Student: The target is a HigA family addiction module antidote protein from Pseudomonadota.

Its sequence: MTAAAHHPGGVLAQRLEAVGVSPTELARQLGVPANRVTQIINGKRGVTGDSALRFAHWFGDAPEFWMNLQSRYDLELAEAESGRAIRSLPTGPAVRGHKPNRHVKST

The starting binder, an antibody Fv: VH: QVQLVQSGAEVKKPGASVKVSCKAFGYTFFTLIIHWVRQAPGQGLEWVGWIVANNGMTRYAQKFQGRVTMTRDTSISTAYMELSRLRSDDTAVYYCARLDLSGSFSLDSWGQGTMVTVSS VL: DIQMTQSPSSVSASVGDRVTIACQASQYIGTSLNWYQQRPGKAPQLLIYKASNLQSGVPSRFSGSGSGTDFTLTINSLQPEDFATYYCQQLRKEILTFGGGTKLEIK

In silico complex, binder last:
Amino acid sequence: MTAAAHHPGGVLAQRLEAVGVSPTELARQLGVPANRVTQIINGKRGVTGDSALRFAHWFGDAPEFWMNLQSRYDLELAEAESGRAIRSLPTGPAVRGHKPNRHVKST
Amino acid sequence: QVQLVQSGAEVKKPGASVKVSCKAFGYTFFTLIIHWVRQAPGQGLEWVGWIVANNGMTRYAQKFQGRVTMTRDTSISTAYMELSRLRSDDTAVYYCARLDLSGSFSLDSWGQGTMVTVSS
Amino acid sequence: DIQMTQSPSSVSASVGDRVTIACQASQYIGTSLNWYQQRPGKAPQLLIYKASNLQSGVPSRFSGSGSGTDFTLTINSLQPEDFATYYCQQLRKEILTFGGGTKLEIK
């Protein structure tokens, strides 16, 4: 596993290992350059909508599976880098007719 | 909830074949990898092989190569394992289980098992 | 092929005891090690995945540890329903291997 264990590429690598298919062979079958697949596996490239459609087609998933993994990764990364600072910022009034989070602090 | 339901018990003579079914409920079947695992009476778990439901790709344990065939019918969400040239030491409970591909990469759902008895 | 050696093959213990079960891989497998519980007459059930993660619904008295080649399942405060056989399992390079099992008998 790379340092990006939560990156969608980790799931891709584990799936390929589970069925004994190389990243290069997957890339060939998907009609993409090999480095696109290997960079995703190594956490150096995100999963775009195009990659999500290709992976979902090959594995038989809904494309949303891959996009949700990418979205979760993006939020986890941002939380690790900026979460404390962001939580100290003010909240807006209108969107929150809810009661939820304006300082959700007591939180 | 996700569920795997297997066909009923079988009694066979040596030299015959058996075909066990495993029907999936509550899954998108074509996203599954189904593993087959057997357990002889009083013994441990022994891996037989797997099939990818989407494309039918298989891998078999070396011990079963040449005697086992795994197939599926995606229209009825069912995987099959056929074992030929049966011997008395093939007497076992045969389980199907799905490999989770979303995070755990474990056999997180198992069928109830199918007893196959091979006796003369 | 990766062999999994599990010890002990059986153990007798009393309700409330702490029980430890060991599993050793013949090659490095990182944390790709799962634990299953099989009650008499039932199919195995996933207990722990990736060495240390409890499956949903598994009591917190179960824990797993280890990485590389040496792994441990621990049951704290043994309960009567823990009478079962426990298996470790690895998945590397599309091949799945189980340990020989540990039968836990409650005194």

Where is the site?

Tutor: It spans a helical stretch from target Val11 to Val19, then Gly20, and a neighboring patch from target His57 to Phe65. Numbering is sequential along each chain. All the structures and binding outcomes we discuss are computed, not measured.

Student: The first round is heavy F30N, in CDR-H1. Would it be preferred over the start?

Tutor: Yes, it is predicted to bind better and becomes the working design. Heavy Phe30 rests against target Gly60, whereas asparagine only grazes target Phe59 and Gly60. Heavy Asn54 gains contact with target Phe59, and heavy Thr31 eases off target Gly60. A smaller, polar residue may let the neighboring loops settle better.

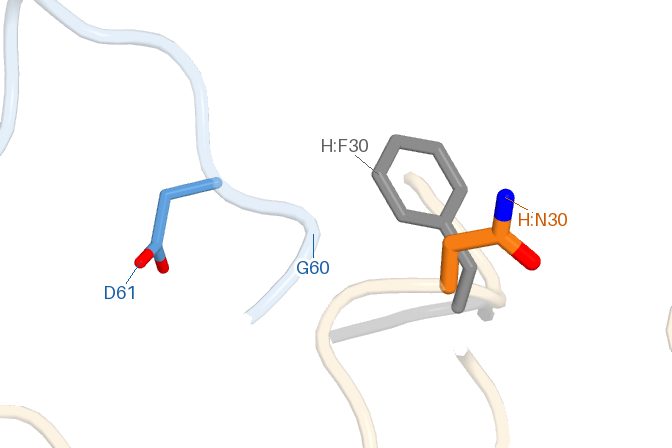
Heavy F30N near target Gly60 and Asp61, with the old side chain gray, the new one orange and target residues blue. These views use one predicted model apiece and draw its polar contacts as dashes; some don't hold up in repeat predictions, and the text doesn't count them.

Student: Is heavy S102G, in CDR-H3, positive, negative or null for affinity?

Tutor: Negative, the prediction says, so serine stays. It lies against target Phe65, which glycine hardly reaches. Light Lys50 also loses its hydrogen bond to target Gln14, though light Arg92 gains packing against target Glu17. Glycine may leave the loop too loose.

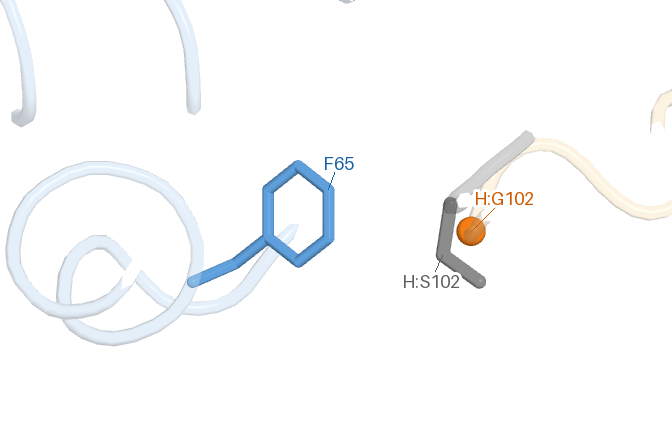
Heavy S102G beside target Phe65.

Student: How's binding affected by heavy N30D?

Tutor: Very negatively, as modelled, so we keep asparagine. It brushes target Phe59 and Gly60, while the aspartate variant cannot be placed reliably. The two have similar shapes, which points to charge, perhaps repulsion from target Asp61.

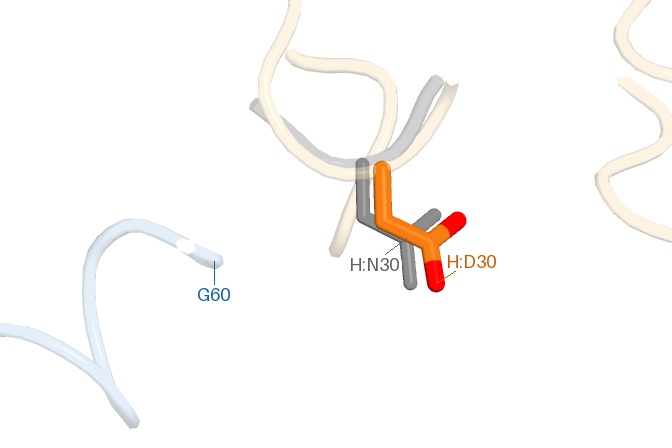
Heavy N30D laid onto the earlier design's pose, near target Gly60.

Student: What does light K93N, in CDR-L3, do to affinity?

Tutor: It sharply lowers predicted affinity, so lysine remains. Lysine only skims target Glu17, yet asparagine leaves no dependable binding arrangement. So faint a contact doesn't explain the loss, though longer-range charge attraction might.

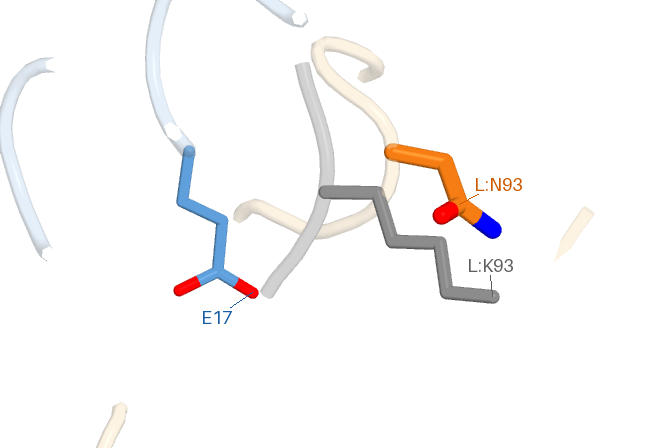
Light K93N overlaid on the earlier pose, beside target Glu17.

Student: Would heavy R59Y, in CDR-H2, be preferred over the working design?

Tutor: No, the working design is expected to bind far better. Heavy Arg59 has no consistent target contact here, and the tyrosine variant has no convincing placement, so contacts offer no explanation.

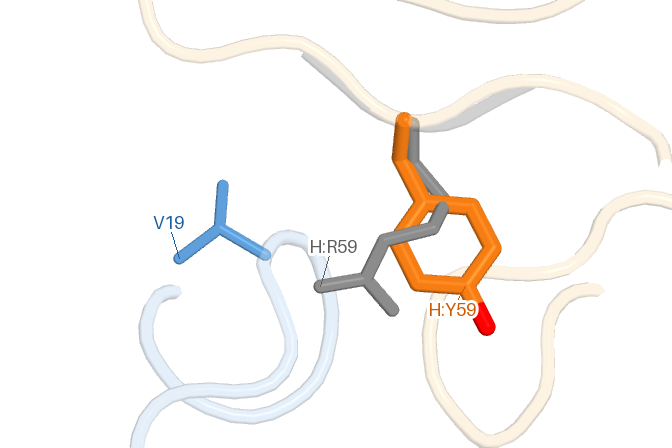
Heavy R59Y overlaid on the earlier pose, near target Val19.

Student: How would you rate heavy T31H, in CDR-H1?

Tutor: Negative for predicted affinity, so threonine stays. It lightly touches target Phe59, Gly60 and Asp61. Histidine fits against target Gly60, Asp61 and Ala62 and hydrogen-bonds to the target backbone at Gly60 and Ala62, but heavy Met57 loses target Val21. The new bonds may come at the expense of fit elsewhere.

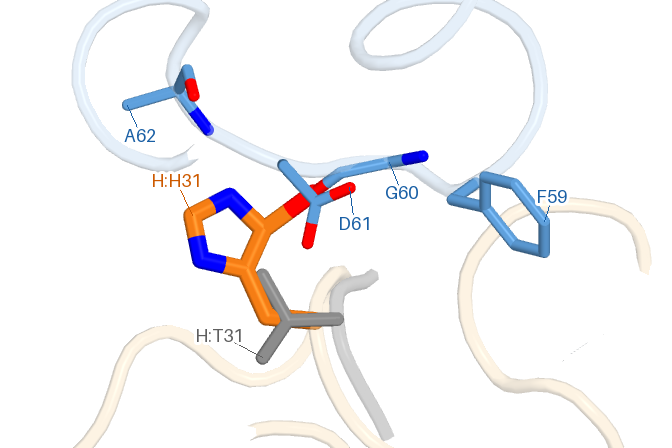
Heavy T31H with target Phe59, Gly60, Asp61 and Ala62.

Student: How's binding affected by heavy F105E, in CDR-H3?

Tutor: Very negatively in the prediction, and the change is dropped. Phenylalanine lies along target Gln14 and Arg15, while glutamate yields no credible complex. Pairing a charge with that arginine looks attractive, but the ring probably uses the nonpolar stems of those side chains.

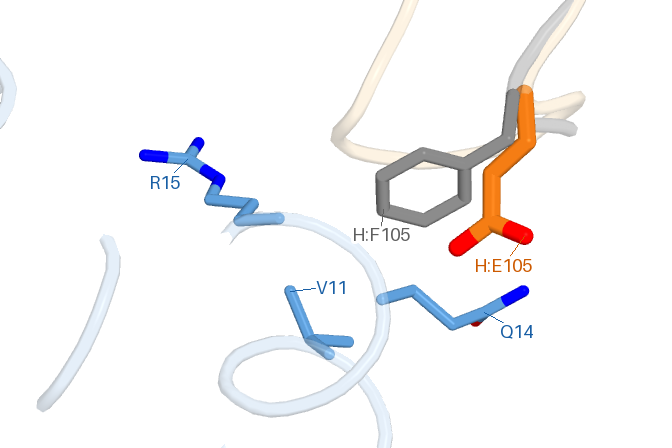
Heavy F105E overlaid on the earlier pose, with target Val11, Gln14 and Arg15.

Student: What does heavy L101F, in the same loop, do to affinity?

Tutor: It lowers computed affinity, so we keep leucine. Both residues contact target Arg15 and hydrogen-bond to it through their backbone. Phenylalanine also reaches target Ala18, Val19 and Phe59. The extra contact doesn't account for a loss, unless the ring crowds the site.

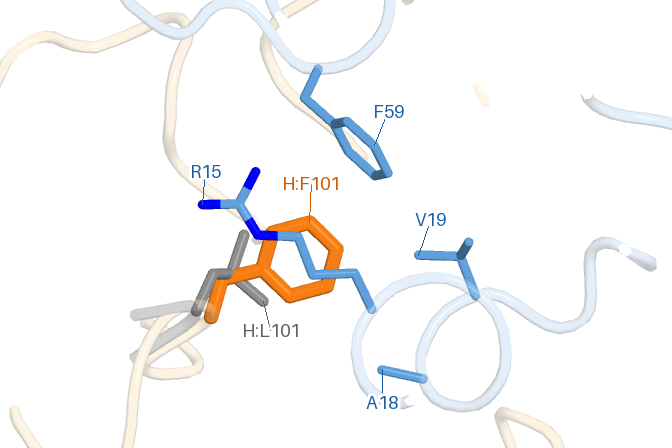
Heavy L101F among target Arg15, Ala18, Val19 and Phe59.

Student: Would heavy F105P be preferred over the working design?

Tutor: No, the working design is predicted to bind far better. With proline replacing the ring that covers target Gln14 and Arg15, the binding geometry becomes uncertain. Proline has less reach and may distort the loop.

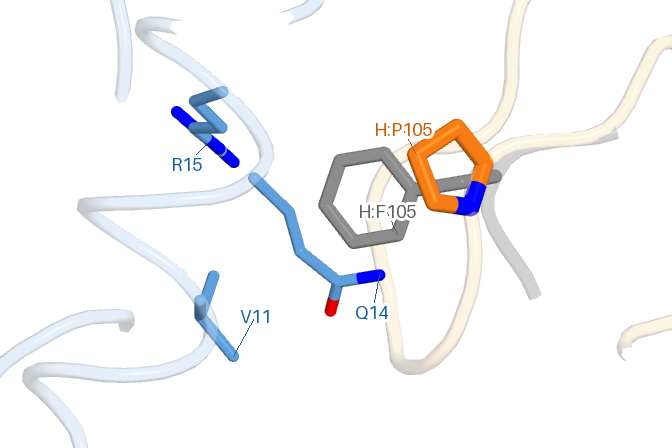
Heavy F105P overlaid on the earlier pose, with target Val11, Gln14 and Arg15.

Student: Rate heavy L101D as positive, negative or null.

Tutor: Strongly negative, as computed, so leucine stays with its packing and backbone bond to target Arg15. Aspartate could in principle pair with that arginine, but no reliable complex emerges. Together with the phenylalanine result, this suggests a preference for a medium-sized hydrophobic residue.

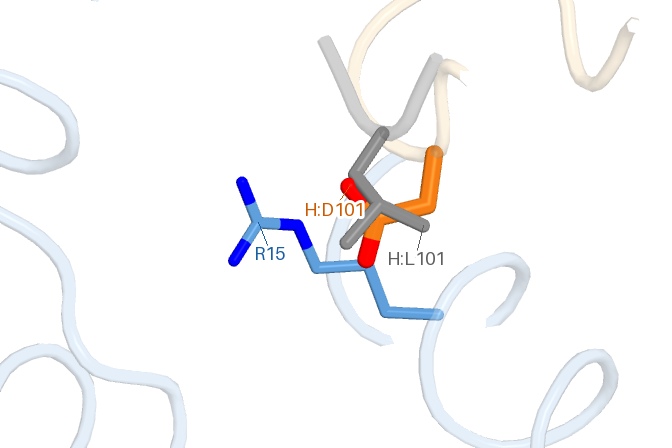
Heavy L101D overlaid on the earlier pose, beside target Arg15.

Student: How's binding affected by heavy F105Y?

Tutor: Very negatively, by prediction, so phenylalanine remains against target Gln14 and Arg15. Tyrosine adds only a hydroxyl, yet the variant has no trustworthy placement. There may be neither room nor a bonding partner at the ring's tip.

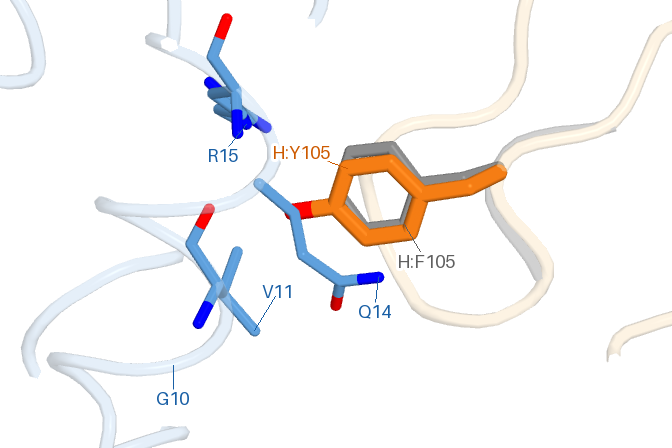
Heavy F105Y overlaid on the earlier pose, with target Gly10, Val11, Gln14 and Arg15.

Student: What does light R92V, in CDR-L3, do to affinity?

Tutor: It greatly lowers modelled affinity, and we keep arginine. Light Arg92 forms a salt bridge with target Glu17. Valine cannot, which plausibly explains why this variant finds no clear way to sit on the target.

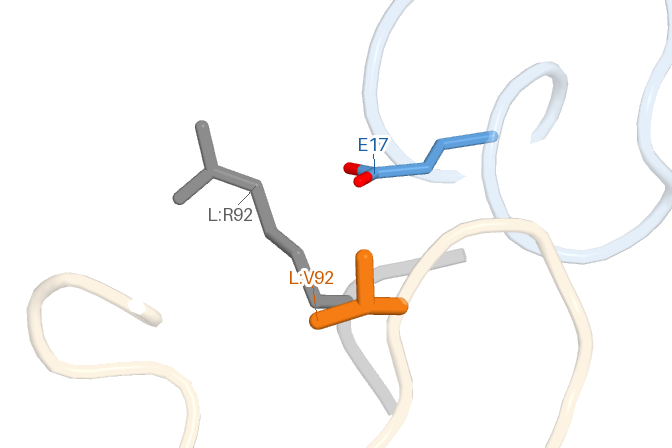
Light R92V overlaid on the earlier pose, beside target Glu17.

Student: Would light E94G, in that same loop, be preferred?

Tutor: Yes, it is predicted to bind far better and becomes the working design. Glycine gives up glutamate's contacts with target Val19 and Gly20 but keeps the backbone-to-backbone hydrogen bond with target Glu17. Light Lys93 gains such a bond to the same residue, light Leu91 meets target Ala18, and heavy Phe105 reaches target Val11. Meanwhile heavy Asn54 loses a bond to the backbone of target His57, and heavy Met57 leaves target Val21. Removing negative charge near target Glu17, freeing the backbone, or both may seat the loop better.

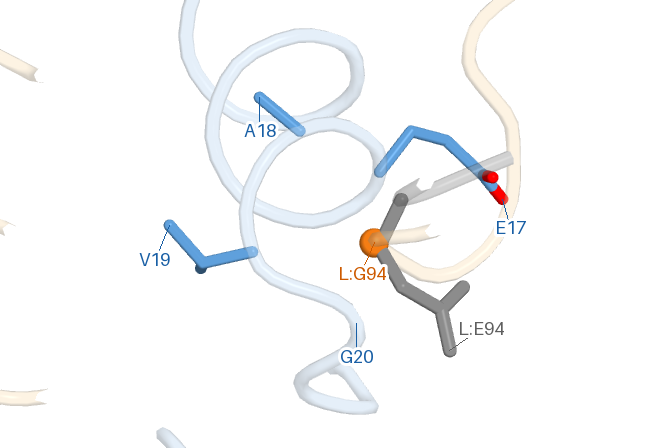
Light E94G with target Glu17, Ala18, Val19 and Gly20.

Student: How would you rate heavy I33L, in CDR-H1?

Tutor: Null, most likely, with predicted binding about the same, so isoleucine stays. It grazes target Val19, and leucine grazes target Ala18 and Val19. These similar side chains seem interchangeable at such a marginal contact.

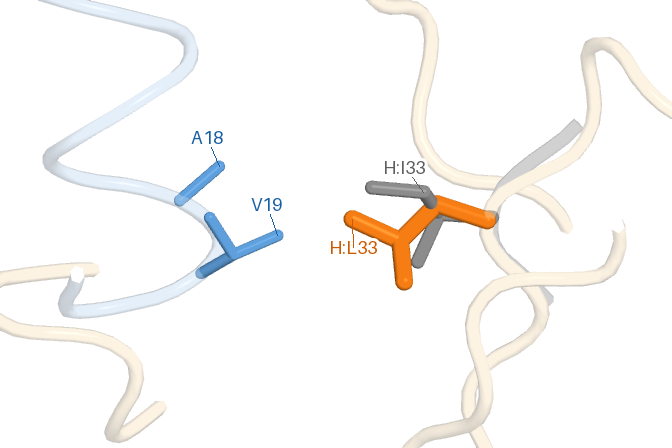
Heavy I33L near target Ala18 and Val19.

Student: How's binding affected by heavy V52L, in CDR-H2?

Tutor: Positively, as modelled, so this change joins the working design. Valine brushes target Val19, while leucine brushes target Trp58 and Phe59. Heavy Asn54 regains its bond to the backbone of target His57, heavy Met57 settles against target Trp58, and heavy Arg59 hydrogen-bonds to the backbone of target Val19. Heavy Phe105 loses target Val11. The benefit probably comes through leucine's neighbors in the loop.

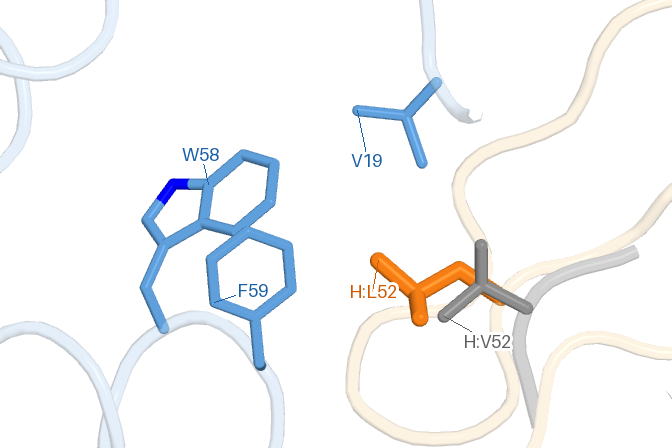
Heavy V52L with target Val19, Trp58 and Phe59.

Student: What does heavy F105V do to affinity?

Tutor: It lowers predicted affinity, so phenylalanine stays. Valine keeps the contact with target Gln14 but loses target Arg15. Though nonpolar, it seems too short to span both.

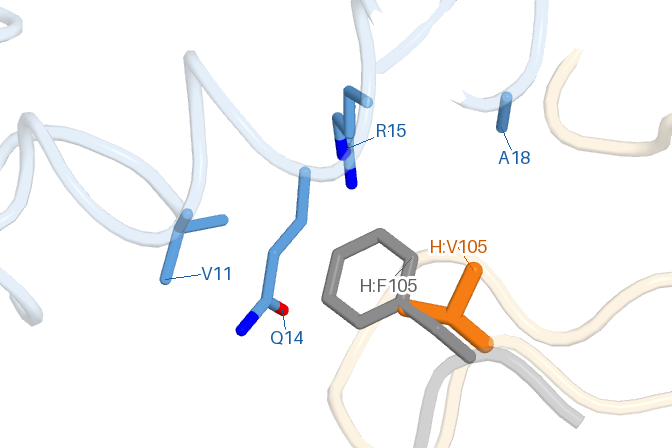
Heavy F105V with target Val11, Gln14, Arg15 and Ala18.

Student: Would heavy S102E be preferred over the working design?

Tutor: No, neither is expected to bind better, and we keep serine. Both lie against target Phe65. Given the glycine round, having a side chain here may matter more than its charge.

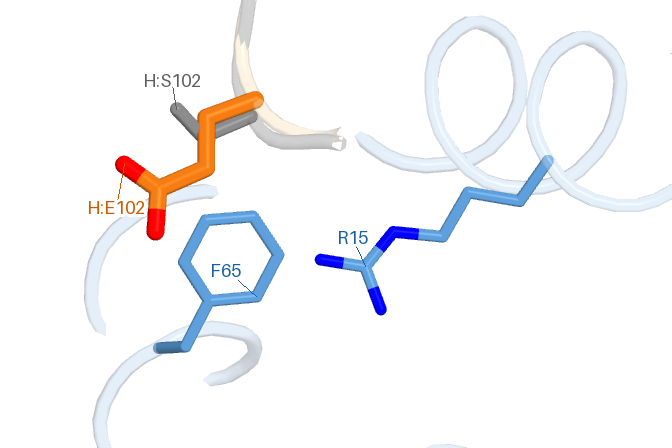
Heavy S102E near target Arg15 and Phe65.

Student: Is light L91W, in CDR-L3, positive, negative or null?

Tutor: Negative for computed affinity, so leucine remains. It contacts target Ala18. Tryptophan adds target Gln14 and Glu17, and light Arg92 gains packing against that glutamate. These contacts don't explain the decline, though the bulk may strain the fit.

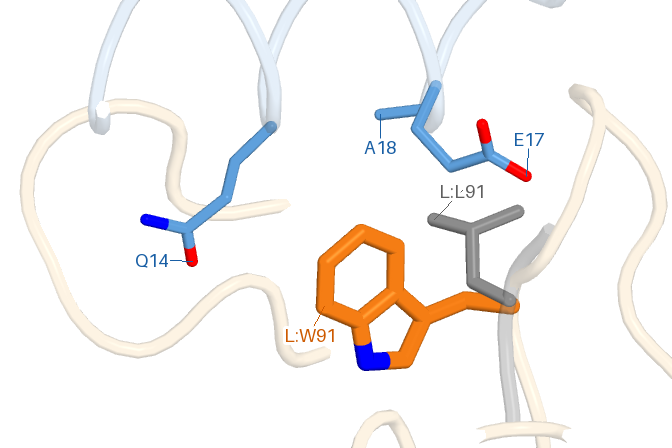
Light L91W with target Gln14, Glu17 and Ala18.

Student: Which design ranks best overall?

Tutor: The one carrying heavy F30N, heavy V52L and light E94G. It is predicted to bind far better than the start, with a confidently modelled interface.

Its sequence: VH: QVQLVQSGAEVKKPGASVKVSCKAFGYTFNTLIIHWVRQAPGQGLEWVGWILANNGMTRYAQKFQGRVTMTRDTSISTAYMELSRLRSDDTAVYYCARLDLSGSFSLDSWGQGTMVTVSS VL: DIQMTQSPSSVSASVGDRVTIACQASQYIGTSLNWYQQRPGKAPQLLIYKASNLQSGVPSRFSGSGSGTDFTLTINSLQPEDFATYYCQQLRKGILTFGGGTKLEIK

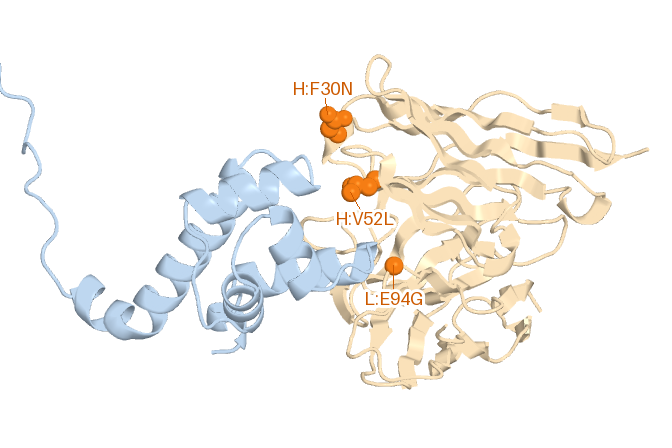
The final complex, with the target pale blue, the binder pale orange and side chains that differ from the start as orange spheres.

Student: So what does this target want from a binder?

Tutor: The predictions favor well-sized hydrophobic residues along its helix: heavy Phe105 across target Gln14 and Arg15, heavy Leu101 at target Arg15, and light Leu91 at target Ala18. Heavy Trp50 against target Val19 and light Lys50 bonding to target Gln14 also belong to the interface, though neither is varied.

Around target Glu17, they favor backbone hydrogen bonds from light Lys93 and Gly94, plus retaining light Arg92, although its salt bridge is not among the final contacts. They also favor keeping heavy Arg59, which bonds to the backbone of target Val19.

At the neighboring patch, heavy Asn54 bonds to the backbone of target His57 and Trp58 and heavy Met57 covers that tryptophan, with asparagine at heavy 30 and leucine at heavy 52 preferred nearby. Serine or glutamate at heavy 102 suits target Phe65.

The predictions disfavor acidic residues at heavy 30, 101 and 105, glycine at heavy 102, and every tested replacement of heavy Phe105, even tyrosine. They also caution against bulk for its own sake: larger rings at heavy 31, heavy 101 and light 91 all touch more of the target yet lower predicted affinity.